Biochemist: The target is a bacterial aldoketomutase, possibly a single domain of it: MRIAHTMLRVKSMDESLDFYTNKLGLELRSHKELPGAEADLAFIRDPKSGHEIELTYNHDGRDYDLGDAFGHIAFYVESVDETFEEWRAKGVSFSLEPKTMKNGTRIAFAVDPTGYKIELIEAPEQA

The starting binder is a nanobody, numbered sequentially along its chain: QVQLQESGGGLVQPGGSLRLSCAASGSIISSDVNGWYRQDPGKGRELVALIMKRGVKAYAGSVKGRFTISRDNAKNTVYLEMSSLKPEDTAVYYCNAERSTESGGYQEFWGQGTQVTVSS

Folding the sequences together gives this model.
């Protein structure tokens, strides 16, 4: 078996598509408006892993309570500092600027347009 | 009733450029979600580019950086600017409009397609 996708409900499809595809560089695979459900879906693909994020926008203007149970989605990057500067230049908000943890791991946290946290982890290098 | 008509397809050499147009008639498409899709024979349609109701654009990975979708509301027309064309971009290209109704219905409008062929 393999993971098909992680689903996020979003406040704005426009802002979330812009964030994940234009700012983060993930790829759009599909979009569909659901009949009768008053919602639309977009599937965004990570080209390196093939893992997908499903974005679901409900048209009824509802708010979401993210709660305290869900944490974040994390991405390995080659350089957290370079990614931070690149994404910040594109207007991405960060809740934690680059920091080195006690175990030596370099991390940062971005925030998506709905409030979901996106962790950057400096890859330990495949080598 | 919305009718979509593609134009601008043709034969082009690798590295070349084309501009596809999708003219809409019968109603205004400026508040729709508009897309370009492509299809090889015997395969499903692949989403290429999307322009959202408020104008945000998104692209499939295979075309990002090479293709640009746009919408001209005054002409009721959607465009696909295609550059750095590759043989794998060869397909029938379809324009699309997606619309939700107040009663919870769903309308999807398609053009008849235009052939793009990229051949050395």
């Amino acid at each position: 078996m393999r993971i098909a996708h992680t689903m996020l409900r979003v406040k704005s499809m426009d802002e979330s598509l812009d964030f994940y595809t234009n700012k983060l560089g993930l790829e759009l695979r599909s979009h569909k408006e659901l009949p009768g459900a008053e919602a639309d879906l977009a599937f965004i693909r990570d080209p390196k892993s093939g893992h997908e994020i499903e974005l679901t926008y409900n048209h009824d203007g509802r708010d979401y309570d993210l709660g305290d149970a869900f944490g974040h989605i994390a991405f390995y990057v080659e350089s957290v500092d370079e990614t931070f500067e690149e994404w910040r230049a594109k207007g991405v908000s960060f809740s934690l600027e680059p920091k080195t943890m006690k175990n030596g791991t370099r991390i940062a946290f971005a925030v998506d347009p709905t409030g979901y946290k996106i962790e950057l982890i400096e890859a330990p290098e495949q080598a | 009733q919305v009718q979509l008509q593609e134009s601008g397809g043709g034969l082009v050499q690798p590295g070349g450029s084309l501009r596809l147009s999708c003219a809409a008639s019968g109603s205004i498409i400026s508040s729709d979600v508009n897309g370009w899709y492509r299809q090889d024979p015997g395969k499903g349609r692949e989403l290429v580019a999307l322009i959202m109701k408020r104008g945000v654009k998104a692209y499939a990975g295979s075309v990002k950086g090479r293709f640009t979708i746009s919408r001209d509301n005054a002409k009721n027309t959607v465009y696909l600017e295609m550059s750095s064309l590759k043989p794998e971009d060869t397909a029938v290209y379809y324009c699309n409009a997606e619309r939700s109704t107040e009663s919870g219905g769903y309308q999807e409008f398609w053009g008849q397609g235009t052939q793009v062929t990229v051949s050395s």

How does it sit?

Structural biologist: All structures and outcomes here are computed, with no affinity measurements behind them. CDR2 lies against a target helix, around Asp14 and Leu17, and the neighbouring strand at Leu28 and His31. CDR3 reaches Glu33 and the loop beyond it. We compare each mutant with the reference, the best design so far.

Biochemist: Take nanobody Arg54 to Tyr, Val56 to Arg and Glu98 to Ser. What do the originals touch?

Structural biologist: Arg54 makes a backbone hydrogen bond to target Asp14, Val56 packs against Asp14 and Asp18, and Glu98 hydrogen-bonds to His31. The mutant underperforms in silico. It has no reliable pose, so I cannot single out a swap.

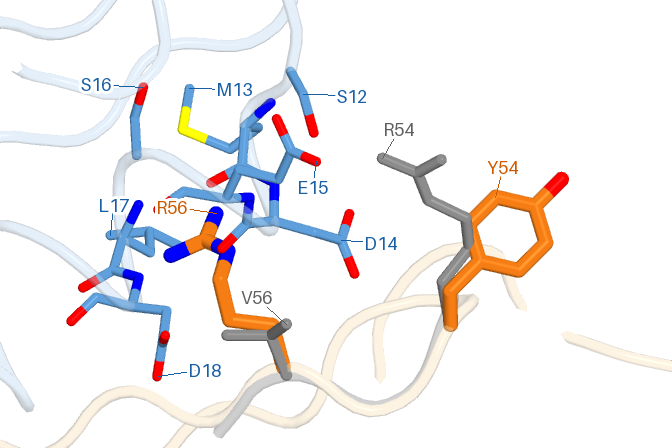
Val56 to Arg and Arg54 to Tyr, overlaid on the earlier pose near Asp14 and Asp18, with old side chains gray, new ones orange and target residues blue. Only one of the repeated predictions is pictured each time, with dashes for its possible hydrogen bonds; the discussion ignores those that don't recur across predictions.

Biochemist: What about Leu50 to His with Glu98 to Leu?

Structural biologist: Leu50 rests on target Leu28 and His31, beside Glu98's hydrogen bond. In silico this pair underperforms, and its placement is uncertain. Putting a polar ring in a greasy contact could hurt, as could removing a hydrogen-bond partner.

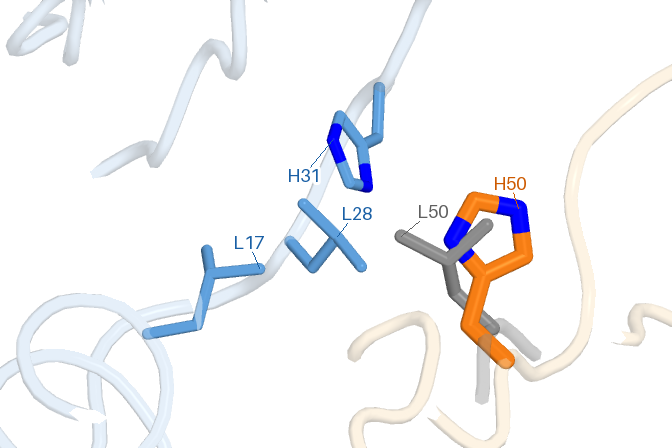
Leu50 to His near target Leu17, Leu28 and His31.

Biochemist: And Val56 to Ala with Tyr106 to Trp?

Structural biologist: Val56 sits on the target helix, while Tyr106 lies against Glu33 and Pro35. The combination underperforms, with no dependable docking. Alanine may leave a gap, or tryptophan may crowd the loop.

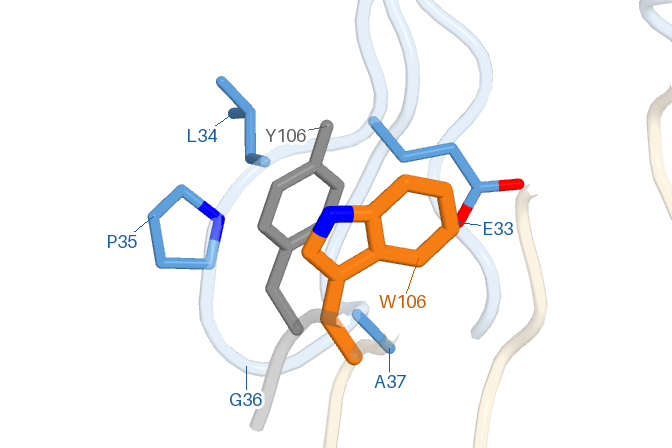
Tyr106 to Trp beside the target's Glu33 to Ala37 stretch.

Biochemist: Suppose we swap Val56 to Asn and Ser100 to Asn.

Structural biologist: That alters the helix packing and Ser100's hydrogen bond to target Glu33. The prediction has it underperforming. Without a settled pose, either asparagine could be responsible.

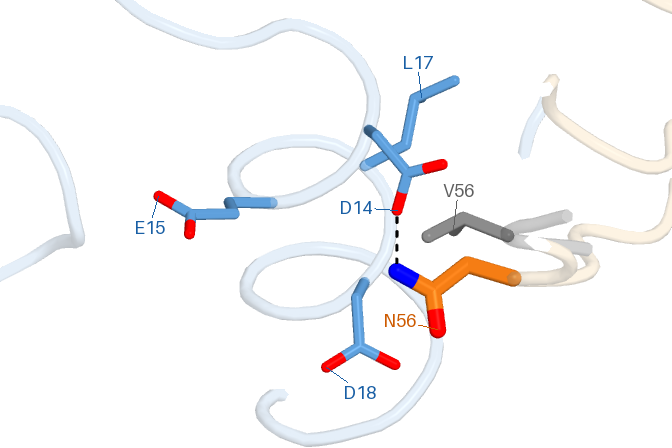
Val56 to Asn near target Asp14, Leu17 and Asp18.

Biochemist: Val56 to Leu, alone?

Structural biologist: Valine's partners are still target Asp14 and Asp18. Leucine underperforms in silico, and the complex is poorly defined. Since both are hydrophobic, I infer that valine's compact, branched shape matters.

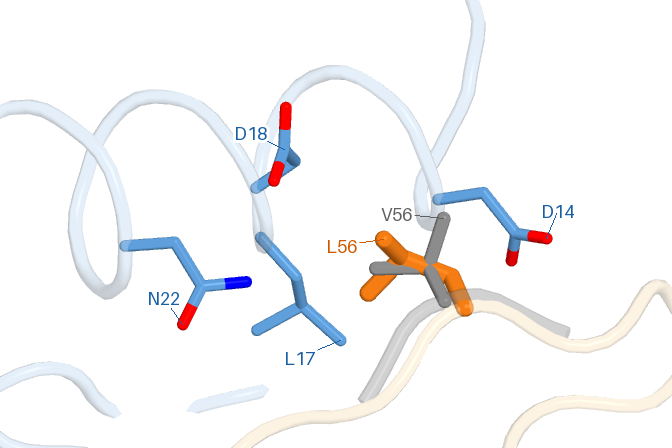
Val56 to Leu among target Asp14, Leu17, Asp18 and Asn22.

Biochemist: How about Leu50 to Thr with Gly104 to His?

Structural biologist: Leu50 covers target Leu28 and His31, and Gly104 bonds backbone to backbone with Gly36. This mutant underperforms and finds no convincing position. Threonine may be too short to fill leucine's place, though the histidine clouds that reading.

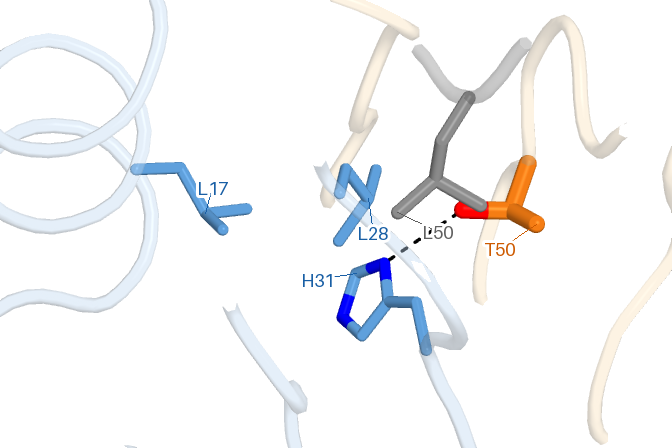
Leu50 to Thr facing target Leu28 and His31.

Biochemist: What does Ser100 to Phe do?

Structural biologist: It removes the hydroxyl that bonds to target Glu33. The result underperforms in silico. No trustworthy pose emerges, but a bulky nonpolar ring plausibly suits this acidic patch poorly.

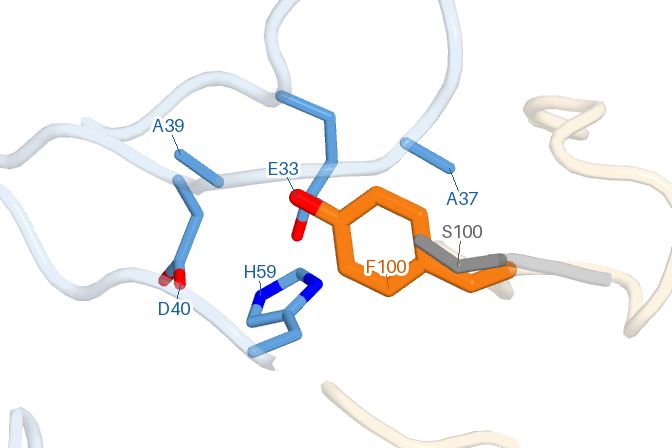
Ser100 to Phe near target Glu33, Asp40 and His59.

Biochemist: And Tyr59 to Thr?

Structural biologist: Nanobody Tyr59 pairs its backbone with target Leu28. Threonine underperforms, leaving the binding mode unresolved. Threonine could make the same backbone bond, so that contact doesn't explain it; perhaps the ring supports the local fold.

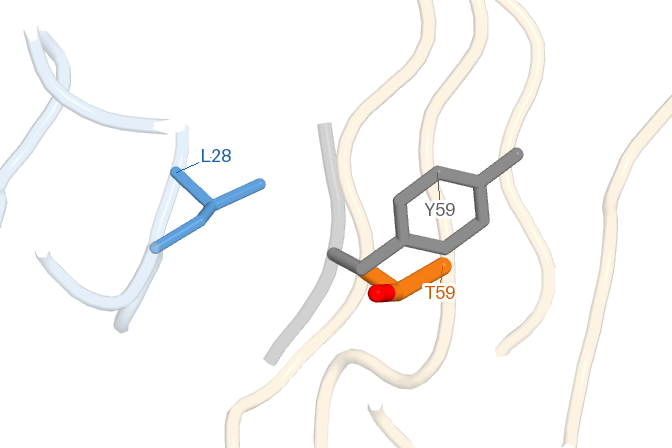
Tyr59 to Thr beside target Leu28.

Biochemist: Consider Thr101 to Glu with Tyr106 to Thr.

Structural biologist: Thr101 has no steady partner, and Tyr106 leans on target Glu33 and Pro35. The mutant roughly matches the reference in silico, so we keep the starting design. Glu101 stays free. Thr106 packs on Glu33 and bonds to Leu34's backbone, while Gly104 loses its bond to Gly36. Gain and loss may cancel.

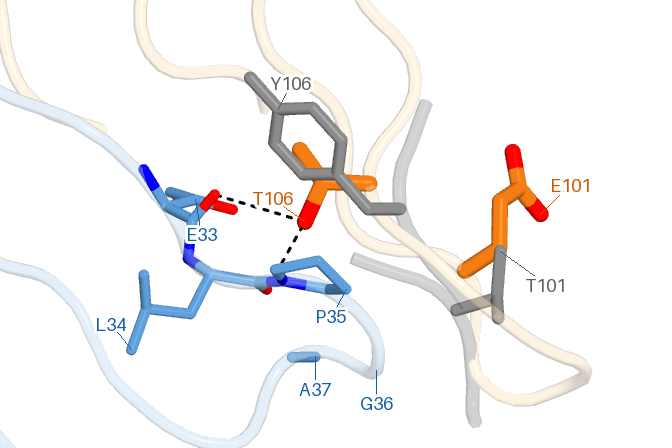
Tyr106 to Thr and Thr101 to Glu, with target Glu33 through Ala37.

Biochemist: What about Gly104 to Glu with Tyr106 to Asn?

Structural biologist: The originals hold the target loop, at Gly36 and at Glu33 and Pro35 respectively. This pair outperforms in silico and becomes the reference. Glu104 has no lasting contact, but Asn106 bonds to Glu33's backbone and packs on Glu33 and Leu34. Nanobody Glu98 also settles against Glu33. A small amide may suit that exposed backbone, though the swaps aren't separated.

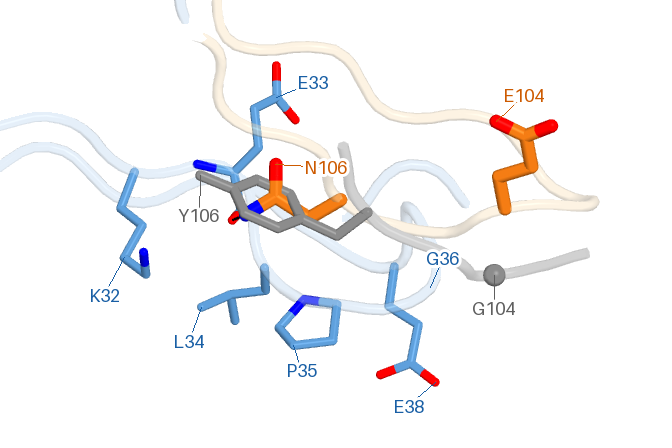
Tyr106 to Asn and Gly104 to Glu near target Glu33, Leu34 and Gly36.

Biochemist: Then Lys53 to Arg with Glu98 to Gln?

Structural biologist: Lys53 forms a salt bridge with target Glu33. Glu98 bonds to His31 and Glu33's backbone, and packs on Glu33. The mutant outperforms the reference, and both swaps carry forward. Both positions keep their modelled contacts, Asn106's bond shifts to Leu34's backbone, and Ser100 lets go of Glu33. Removing a negative charge beside Glu33 may help, but arginine could contribute too.

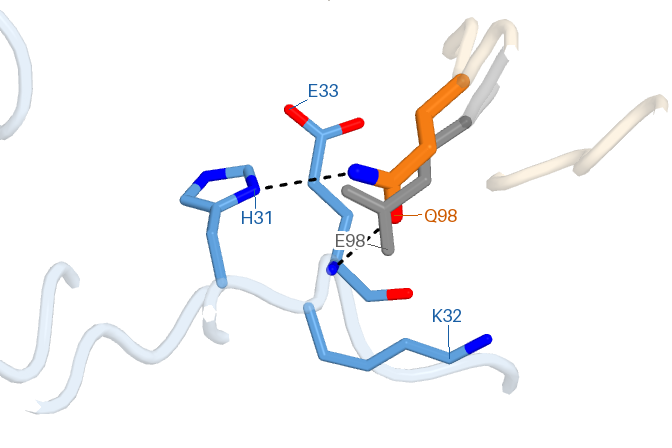
Glu98 to Gln against target His31, Lys32 and Glu33.

Biochemist: What happens with Ser100 to Arg?

Structural biologist: Ser100 now has no steady target contact. Arginine outperforms it in silico, giving a new reference. It makes salt bridges with target Glu33 and Asp40, and both hydrogen-bonds to and packs on His59. Its reach and positive charge probably suit this acidic patch.

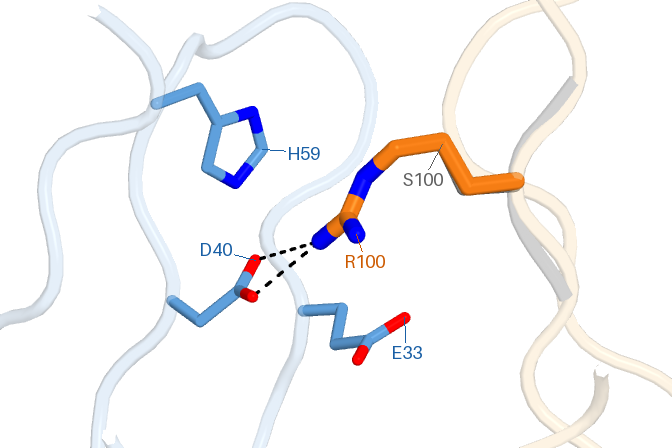
Ser100 to Arg with target Glu33, Asp40 and His59.

Biochemist: And Leu50 to Met with Tyr59 to Phe?

Structural biologist: Leu50 packs on target Leu28 and His31, and Tyr59 has its backbone bond to Leu28. Together the swaps underperform in silico. Those contacts survive, and only nanobody Ala58's packing on Thr21 disappears, so the contacts explain little.

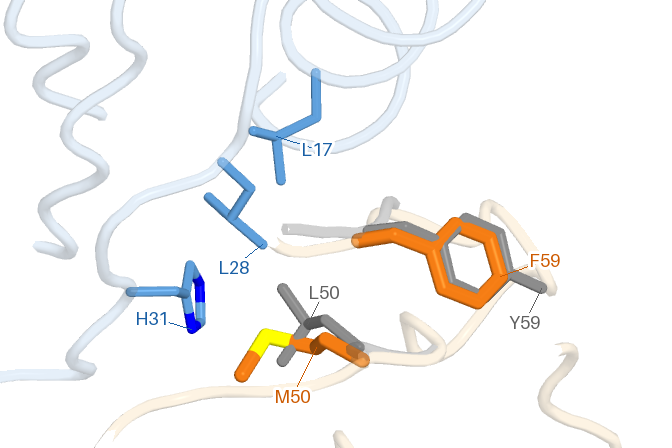
Leu50 to Met and Tyr59 to Phe near target Leu17, Leu28 and His31.

Biochemist: Asn106 to Asp?

Structural biologist: Asn106 rests against target Glu33 and Leu34, bonding to Leu34's backbone. Aspartate underperforms by a wide margin in silico. Those contacts vanish, and its charge sits near target Asp40. The shapes are nearly identical, so repulsion and the missing amide donor are the likely causes.

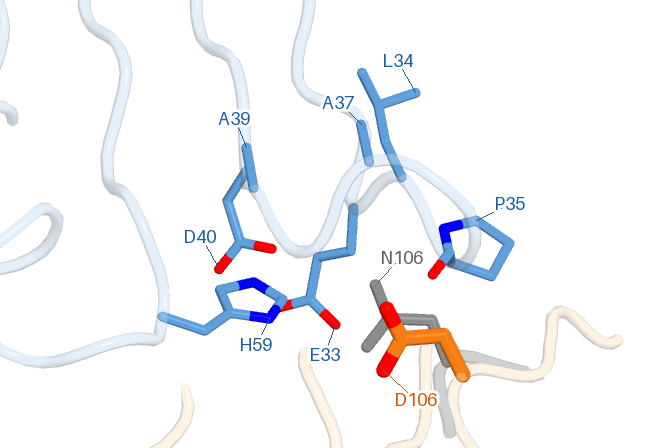
Asn106 to Asp near target Glu33, Leu34 and Asp40.

Biochemist: Take Met52 to Trp, Tyr59 to Glu and Arg100 to His together.

Structural biologist: Met52 packs on target Met13, Asp14 and Leu17, Tyr59 pairs with Leu28, and Arg100 engages Glu33, Asp40 and His59. In silico, the mutant underperforms badly. Trp52 adds His31, but Glu59 only grazes Leu28, and His100 contacts Glu38 and His59 without arginine's salt bridges. Nanobody Arg53 also loses its bridge to Glu33. These losses probably outweigh gains such as Arg54's new bridge to target Glu15.

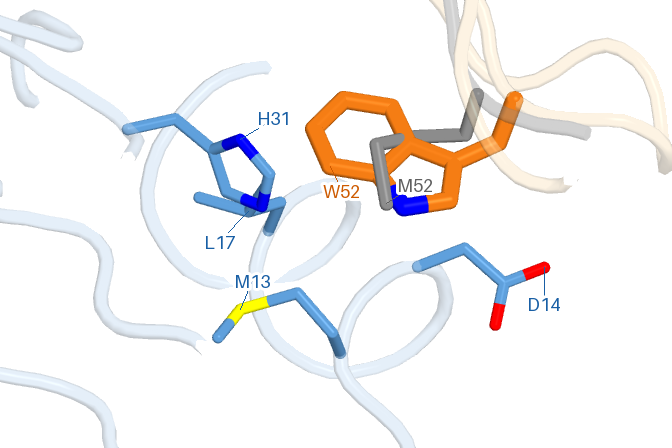
Met52 to Trp against target Met13, Asp14, Leu17 and His31.

Biochemist: What about Lys57 to Thr, Glu104 to Gly and Gly105 to Arg?

Structural biologist: Lys57 makes a backbone hydrogen bond to target Asn22; the other two have no steady partners. This mutant outperforms in silico and takes over as the reference. Thr57 keeps the bond, while Gly104 and Arg105 merely brush the target loop. Asn106 trades its packing on Leu34 for Pro35 and Ala37, and gains a backbone bond with Pro35. Nanobody Arg54's bond to Asp14 goes. CDR3 may be better seated, but no swap earns individual credit.

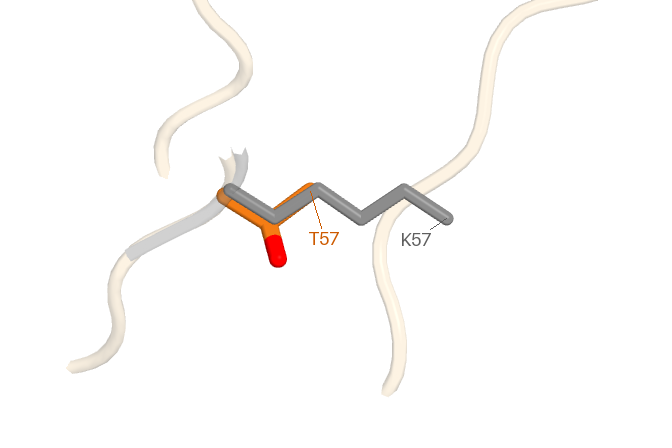
Lys57 to Thr, with no target residue close enough to be drawn.

Biochemist: And Met52 to Leu with Arg54 to Gly?

Structural biologist: Met52 lies on target Met13, Asp14 and Leu17, while Arg54 now hardly reaches Asp14. The mutant performs about level in silico, so the reference stays. Leu52 keeps that packing and adds His31, Gly54 makes a backbone bond to Asp14, and Ala58 picks up Leu17. Arginine's side chain seems dispensable in this combination.

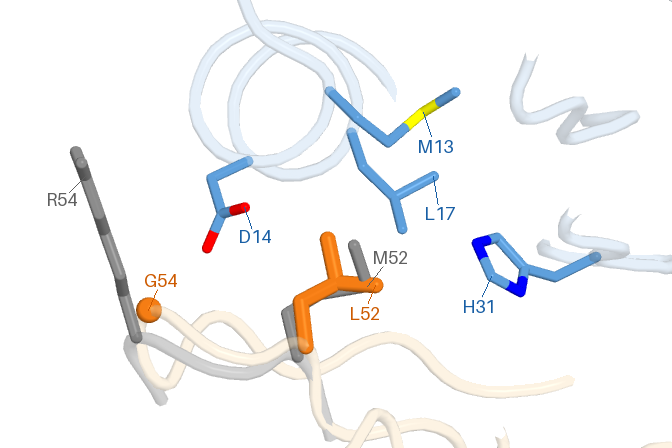
Met52 to Leu and Arg54 to Gly near target Met13, Asp14 and Leu17.

Biochemist: How does Arg100 to Glu with Asn106 to Ile fare?

Structural biologist: In this reference, Arg100 bonds to and packs on target His59, without the earlier salt bridges. Asn106 lies along Glu33 to Ala37, bonding to the backbones of Leu34 and Pro35. The pair underperforms heavily in silico. Glu100 leaves His59 and just skims Ala37. Ile106 keeps the packing and the Pro35 bond but loses the Leu34 bond. An acid near an acidic patch and a lost amide could both be costly.

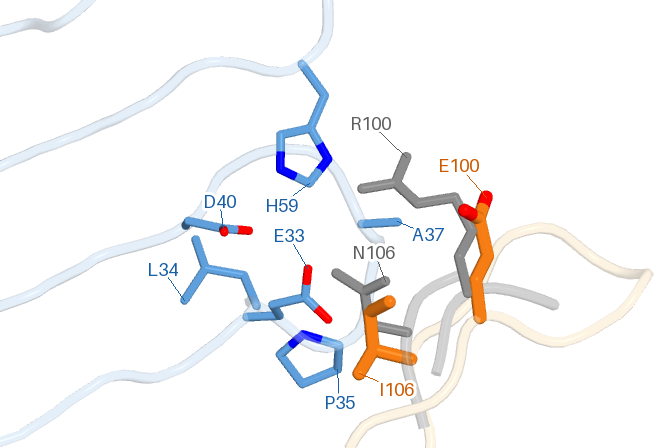
Asn106 to Ile and Arg100 to Glu near target Leu34, Asp40 and His59.

Biochemist: Which design is best overall?

Structural biologist: The one carrying Lys53 to Arg, Lys57 to Thr, Glu98 to Gln, Ser100 to Arg, Gly105 to Arg and Tyr106 to Asn. It far outperforms the start in silico, with a confidently predicted interface: QVQLQESGGGLVQPGGSLRLSCAASGSIISSDVNGWYRQDPGKGRELVALIMRRGVTAYAGSVKGRFTISRDNAKNTVYLEMSSLKPEDTAVYYCNAQRRTESGRNQEFWGQGTQVTVSS

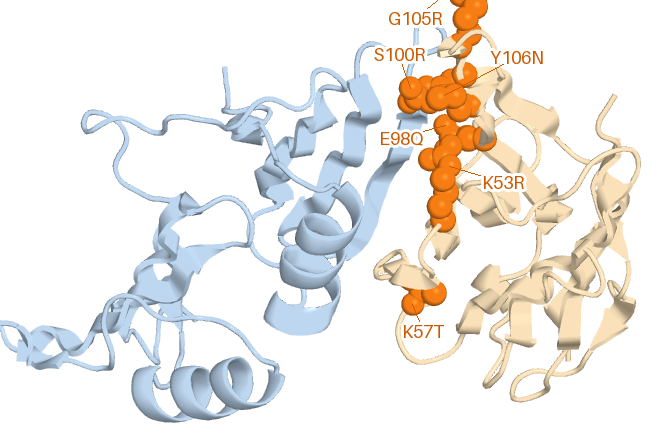
The final complex, with the target pale blue, the nanobody pale orange and side chains that differ from the start as orange spheres.

Biochemist: So what does this target want from a binder?

Structural biologist: On the helix and adjacent strand, the predictions favor well-fitted hydrophobic side chains: nanobody Leu50 on target Leu28 and His31, Met52 or perhaps leucine by Met13 and Leu17, and compact Val56 against Asp14 and Asp18. They favor keeping Tyr59, whose backbone pairs with Leu28.

Around target Glu33, Asp40 and His59, they favor positive or neutral polar groups: Arg53 for the salt bridge, Gln98 for His31 and Glu33, Arg100 for His59, and Asn106 for the loop backbone. Of these, only Arg100 shows its gain as a single swap.

They disfavor acids near Asp40, most clearly at nanobody position 106, as well as phenylalanine at 100, leucine at 56 and threonine at 59. That caution about acids is local, since nanobody Glu108 forms a modelled salt bridge with target Lys32.